Thioredoxin from Serendipita poses the problem of covering a patch of proline, alanine and methionine side chains while accommodating the lysine, glutamine and glutamates around it. All structures and binding outcomes here come from computation, not experiment.

Target: MITEITSADQFRQVITQDAISIVDYHAPWCGPSKAILPMFAQLSELYNRINFYKVDVDEHAQLTQEAGARVYPTFIIYRGGAKVQTISGANPEGLTTLIKSAVRQA

Starting minibinder: SEERRREVRELIEEVRELFEELREEIDEADAEELREYLEDLEENWDPVVAQIVEFLDEEGPFDEDILDKFIELLQLYVRVYRMLKRQIREQ

Residues belong to the binder unless assigned to the target. At the start, helix 2 lies around target P38, while helix 3 runs across target P32, A35, M39 and P92. Each mutant is made from the incumbent, the best design so far, and judged against it.

## Mutant 1

The variant with L to E at position 34 and Y to V at position 37 is predicted to behave as a severely compromised binder. L34 covers target P38 and Q42, and Y37 covers target L37, P38 and A41. The mutant has no reliable placement, perhaps because added charge and lost bulk spoil this cover.

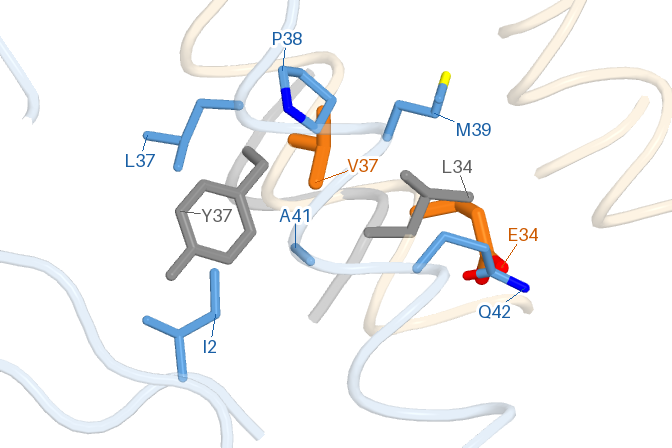
Y to V at position 37 and L to E at position 34, overlaid on the earlier pose (old side chains gray, new orange), near target P38, A41 and Q42 (blue). These views use one predicted model apiece and draw its polar contacts as dashes; the text follows the consensus of the predictions, so the two can differ.

## Mutant 2

With Y to S at position 77 and R to Y at position 79 installed, the binder is expected to prove far inferior. Y77 rests on target A35, while R79 touches target P92 and pairs with target E93. Losing the ring at 77, the charge at 79 or both may explain why no convincing pose emerges.

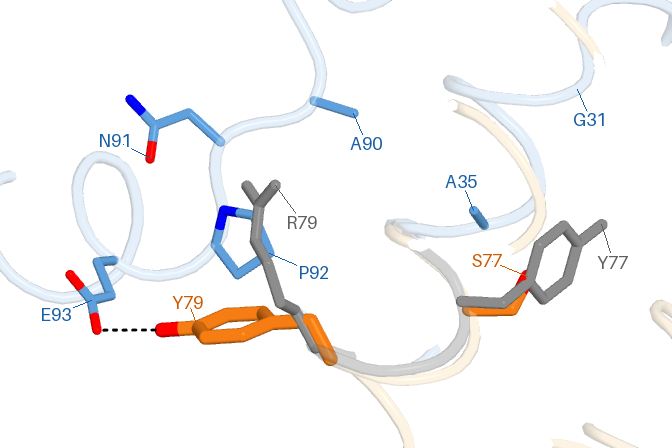
R to Y at position 79 and Y to S at position 77, with target A35, P92 and E93.

## Mutant 3

Evaluated with L to E at position 84 and Q to L at position 91, the binder is predicted to bind far more weakly. L84 sits against target P38, M39 and Q42, whereas Q91 only grazes the target. The pose becomes uncertain, plausibly because burying a carboxylate there is costly.

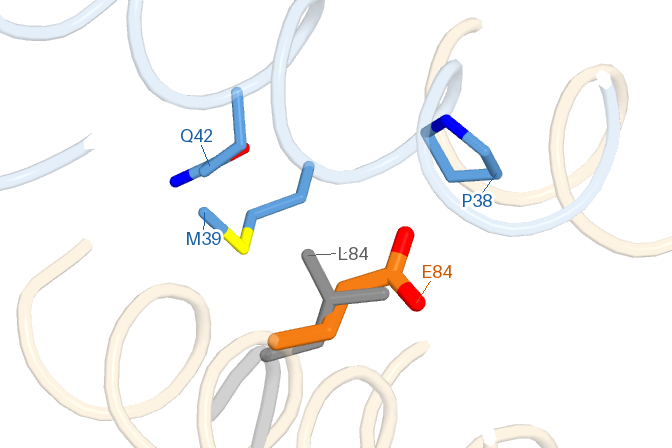
L to E at position 84, overlaid on the earlier pose, with target P38, M39 and Q42.

## Mutant 4

Computed scoring of D to G at position 30 and E to H at position 33 places the mutant above the incumbent. E33 lies near the like charge of target E45; H33 instead packs against that glutamate and hydrogen-bonds to target Q42. Position 30 makes no lasting contact either way, so relieved repulsion is a likely but unisolated cause. Both mutations carry forward.

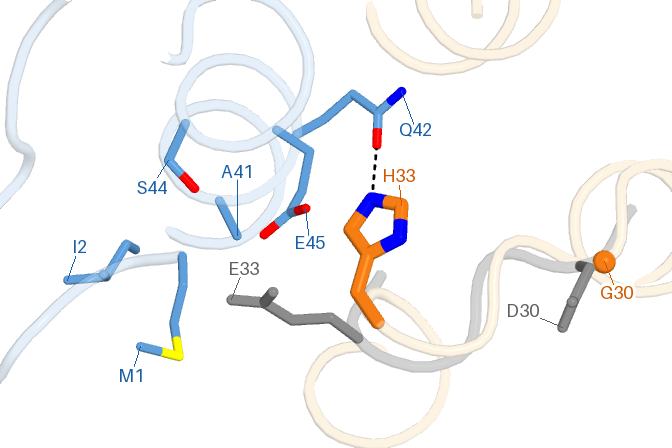
E to H at position 33 and D to G at position 30, with target Q42 and E45.

## Mutant 5

Combining L to S at position 41, Y to S at position 77 and R to Y at position 79 makes predicted binding much weaker. L41 only brushes target K34 and P38, while Y77 and R79 engage target A35, P92 and E93. No dependable pose results, as in mutant 2, so this says little about position 41.

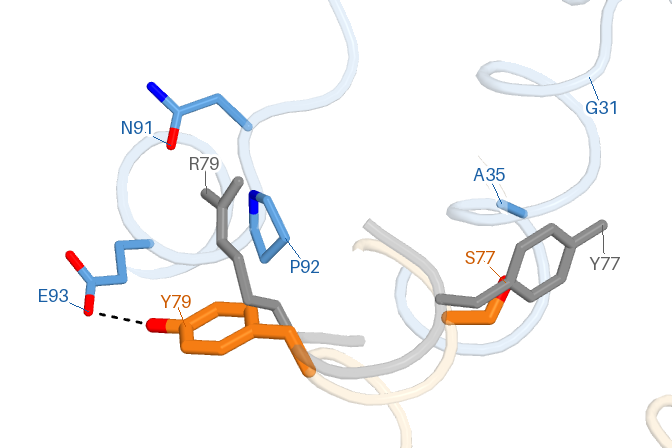
R to Y at position 79 and Y to S at position 77, beside target A35, P92 and E93.

## Mutant 6

Bearing L to R at position 76, Y to F at position 77 and E to D at position 90, the binder is expected to bind far less strongly. L76 lies among target P32, A35, A90 and P92, Y77 meets target A35, and E90 skims target L46. The mutant cannot be placed reliably; arginine probably suits that nonpolar cluster poorly.

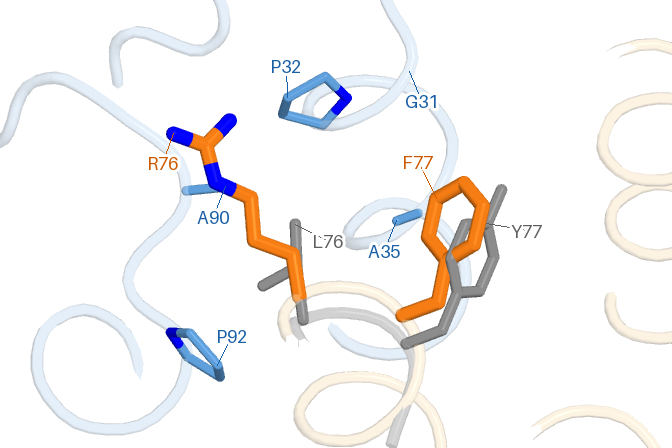
L to R at position 76 and Y to F at position 77, overlaid on the earlier pose, with target P32, A35 and P92.

## Mutant 7

The variant with L to S at position 76 and V to T at position 80 is modelled as a badly compromised binder. L76 occupies the same cluster, and V80 touches target I36 and P92. The pose is unresolved, possibly because the new hydroxyls would shed water without finding partners.

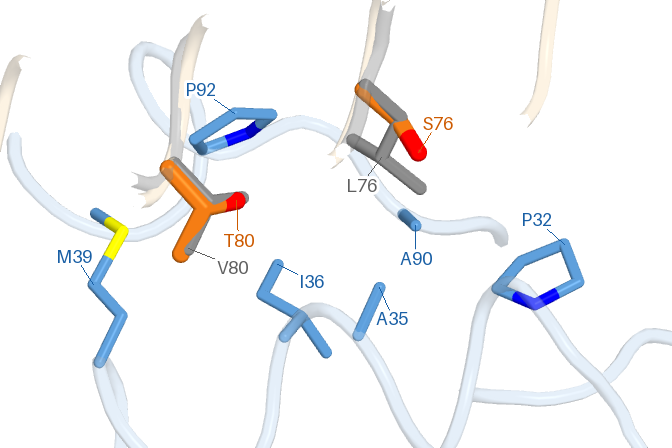
L to S at position 76 and V to T at position 80, overlaid on the earlier pose, with target P32, I36 and P92.

## Mutant 8

With L to T at position 73 and V to I at position 80 installed, the binder is predicted to prove superior. I80 keeps valine's contacts with target I36 and P92 and adds target A35 and M39. T73 gives up target G31 and P32, and L76 leaves target A35. Fuller packing at 80 may outweigh these losses. Both mutations are kept.

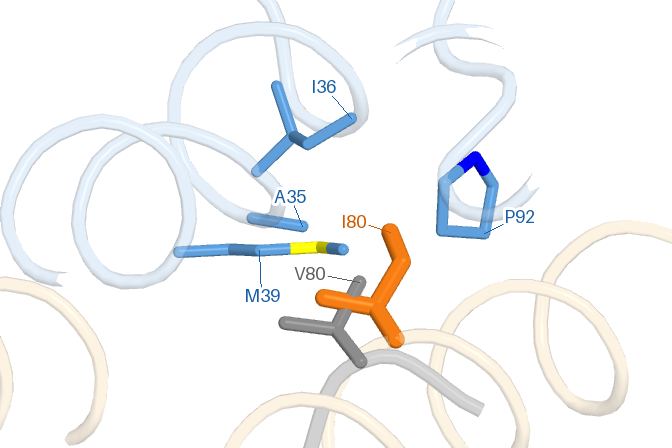
V to I at position 80, with target A35, I36, M39 and P92.

## Mutant 9

Evaluated with Y to R at position 81 and I to V at position 88, the binder is predicted to bind much more weakly. Y81 only grazes target A35, and I88 leans on target Q42. The mutant finds no credible pose, which these modest contacts do not explain.

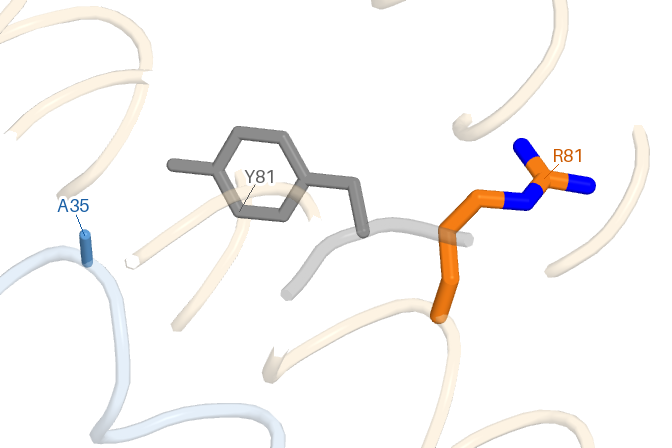
Y to R at position 81, overlaid on the earlier pose, with target A35.

## Mutant 10

Computed scoring of R to L at position 79, L to F at position 84 and Q to E at position 91 places the mutant far below the incumbent. R79 forms a salt bridge with target E93, L84 meets target P38 and Q42, and Q91 hydrogen-bonds to target Q42. Lost polar pairing or crowding by the ring could explain the undefined pose.

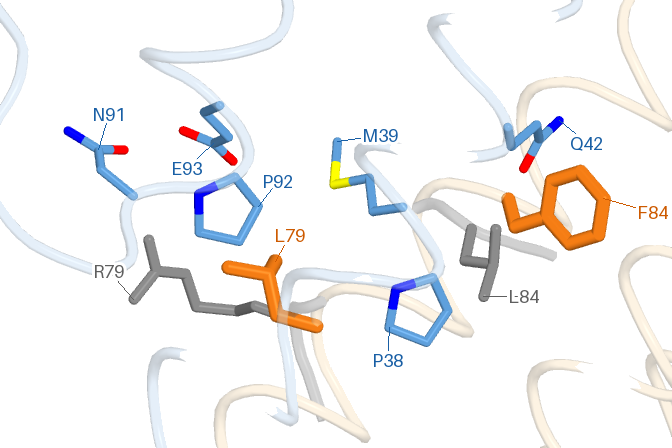
L to F at position 84 and R to L at position 79, with target P38, Q42 and E93.

## Mutant 11

Together, Y to L at position 37, L to A at position 76 and M to F at position 83 make predicted binding stronger. F83 covers target M39, P92, E93 and T96 as methionine does, but with a rigid face. A76 retains only target P32, and L37 trades target L37, P38 and A41 for target Q42.

The pose shifts: N44 gains a hydrogen bond to the backbone of target K34 and T73 reaches target G31, while H33 and L34 lose packing. The smaller side chains may permit this reseating. All three mutations carry forward.

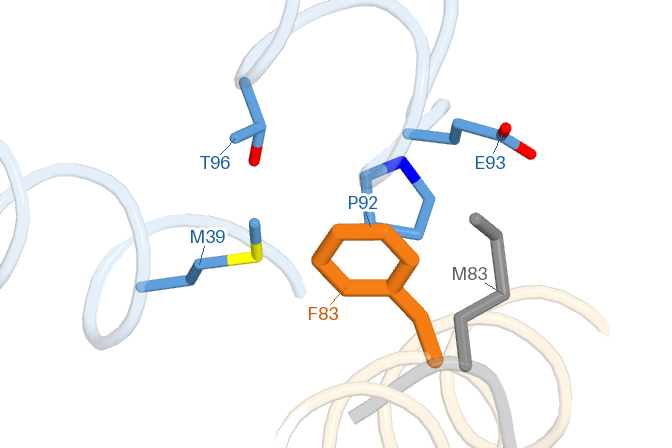
M to F at position 83, with the old binder overlaid on the new pose, near target M39, P92, E93 and T96.

## Mutant 12

Bearing H to L at position 33 and E to D at position 72, the binder is expected to bind with roughly unchanged strength. H33 now only brushes target Q42, which L33 engages through a backbone hydrogen bond. Either acid at 72 just grazes target P32. Both positions seem peripheral here, and the incumbent stays.

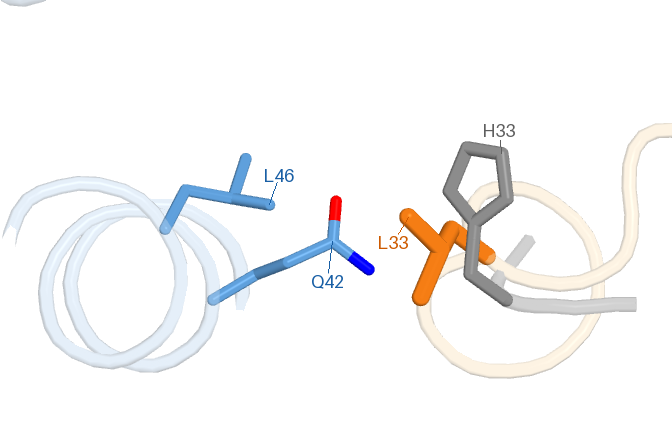
H to L at position 33, with target Q42 and L46.

## Mutant 13

The variant with V to I at position 48, Y to H at position 77 and R to Y at position 86 is predicted to behave as a greatly compromised binder. I48 firms up a faint contact with target K34, H77 still meets target A35, and Y86 loses a marginal touch on target E93. These contacts leave the large drop unexplained.

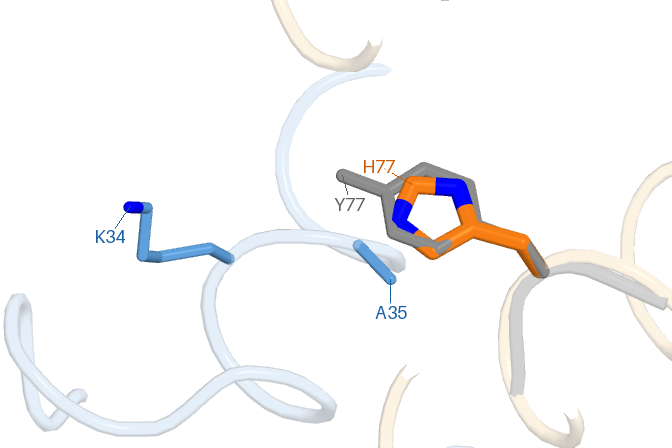
Y to H at position 77, with target K34 and A35.

## Mutant 14

With F to P at position 62 and E to D at position 72 installed, the binder is expected to prove about equivalent. Loop position 62 has no persistent target contact before or after, and position 72 still skims target P32. Neither mutation is kept.

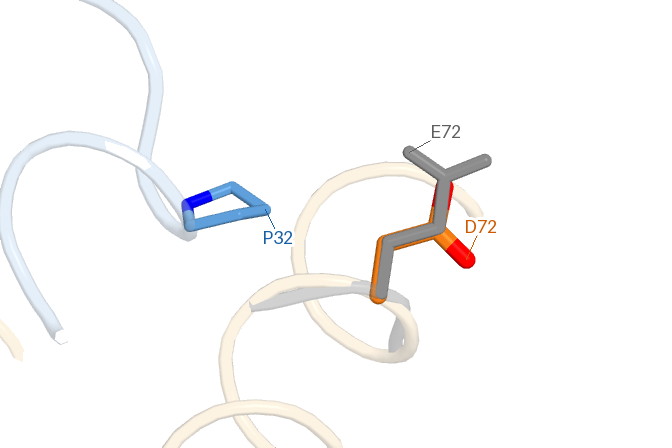
E to D at position 72, with target P32.

## Mutant 15

Evaluated with D to F at position 40, E to N at position 72 and A to L at position 76, the binder is predicted to bind far more weakly. F40 extends a light touch on target P38 across target L37 and A41, N72 leaves target P32, and L76 regains target A35, A90 and P92. However, F83 loses target P92 and E93, and R79 swaps its hydrogen bond to the backbone of target A90 for the old salt bridge. Added bulk may disturb the shifted pose.

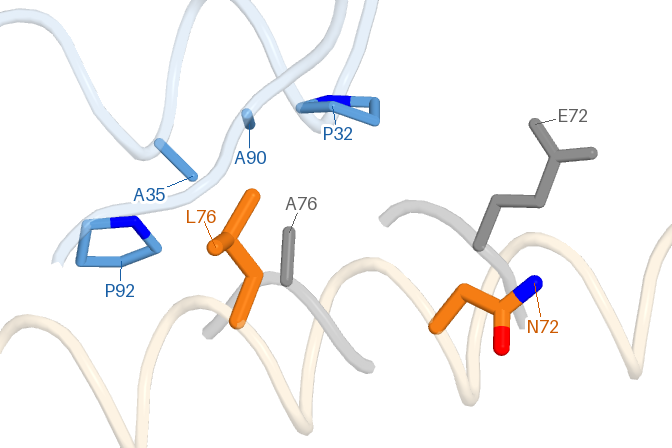
A to L at position 76 and E to N at position 72, with target P32, A35, A90 and P92.

## Mutant 16

Computed scoring of V to D at position 49, L to A at position 67 and R to K at position 86 places the mutant above the incumbent. Positions 49 and 67 never steadily touch the target, and K86 drops a faint contact with target E93, so contacts do not explain the gain. All three mutations are kept.

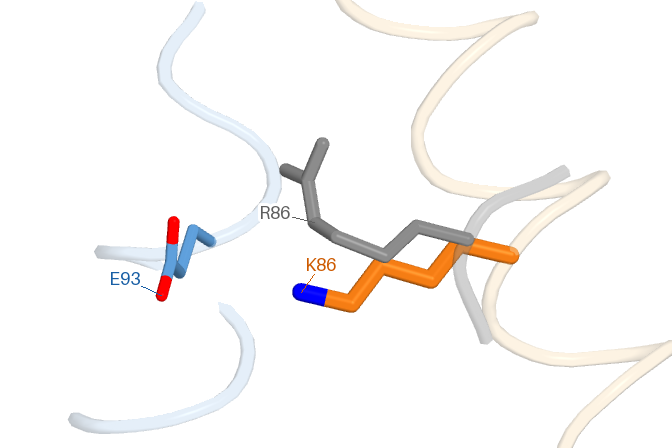
R to K at position 86, with target E93.

## What the predictions favor

Mutant 16 is the best overall, inheriting the mutations of mutants 4, 8 and 11. It has a confidently modelled interface and is predicted to bind far better than the start.

Final design: SEERRREVRELIEEVRELFEELREEIDEAGAEHLRELLEDLEENWDPVDAQIVEFLDEEGPFDEDIADKFIETLQAYVRIYRFLKKQIREQ

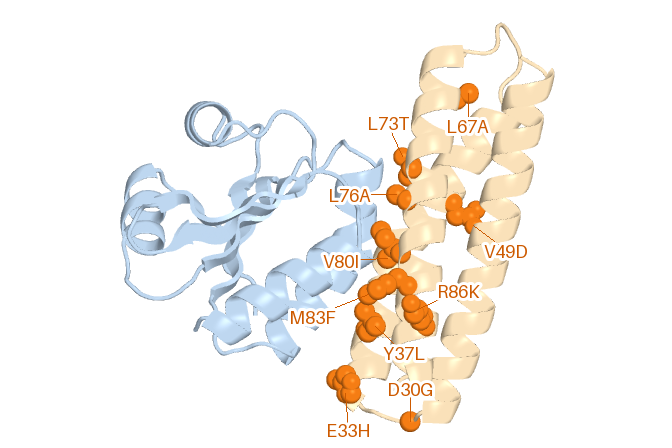
The final complex, with the target pale blue, the binder pale orange and side chains that differ from the start as orange spheres.

The predictions favor a fitted nonpolar face on helix 3: isoleucine at 80 against target A35, I36 and P92, phenylalanine at 83 over target M39 and P92, and leucine at 84 on target M39. In this pose they favor small, nonpolar alanine at 76 beside target P32. On helix 2, leucines at 37 and 41 cover target P38. N44 and R79 supply hydrogen bonds to the target backbone at K34 and A90, respectively.

They disfavor charges or hydroxyls in the nonpolar center at 76, 80 and 84, and probably an acid at 33 near target E45. Y77, R79 and L84 are worth retaining, since every mutant replacing one is predicted to be far worse. Extra bulk that adds contacts can also cost existing ones. Because the mutations come in groups, each single-position preference remains an inference.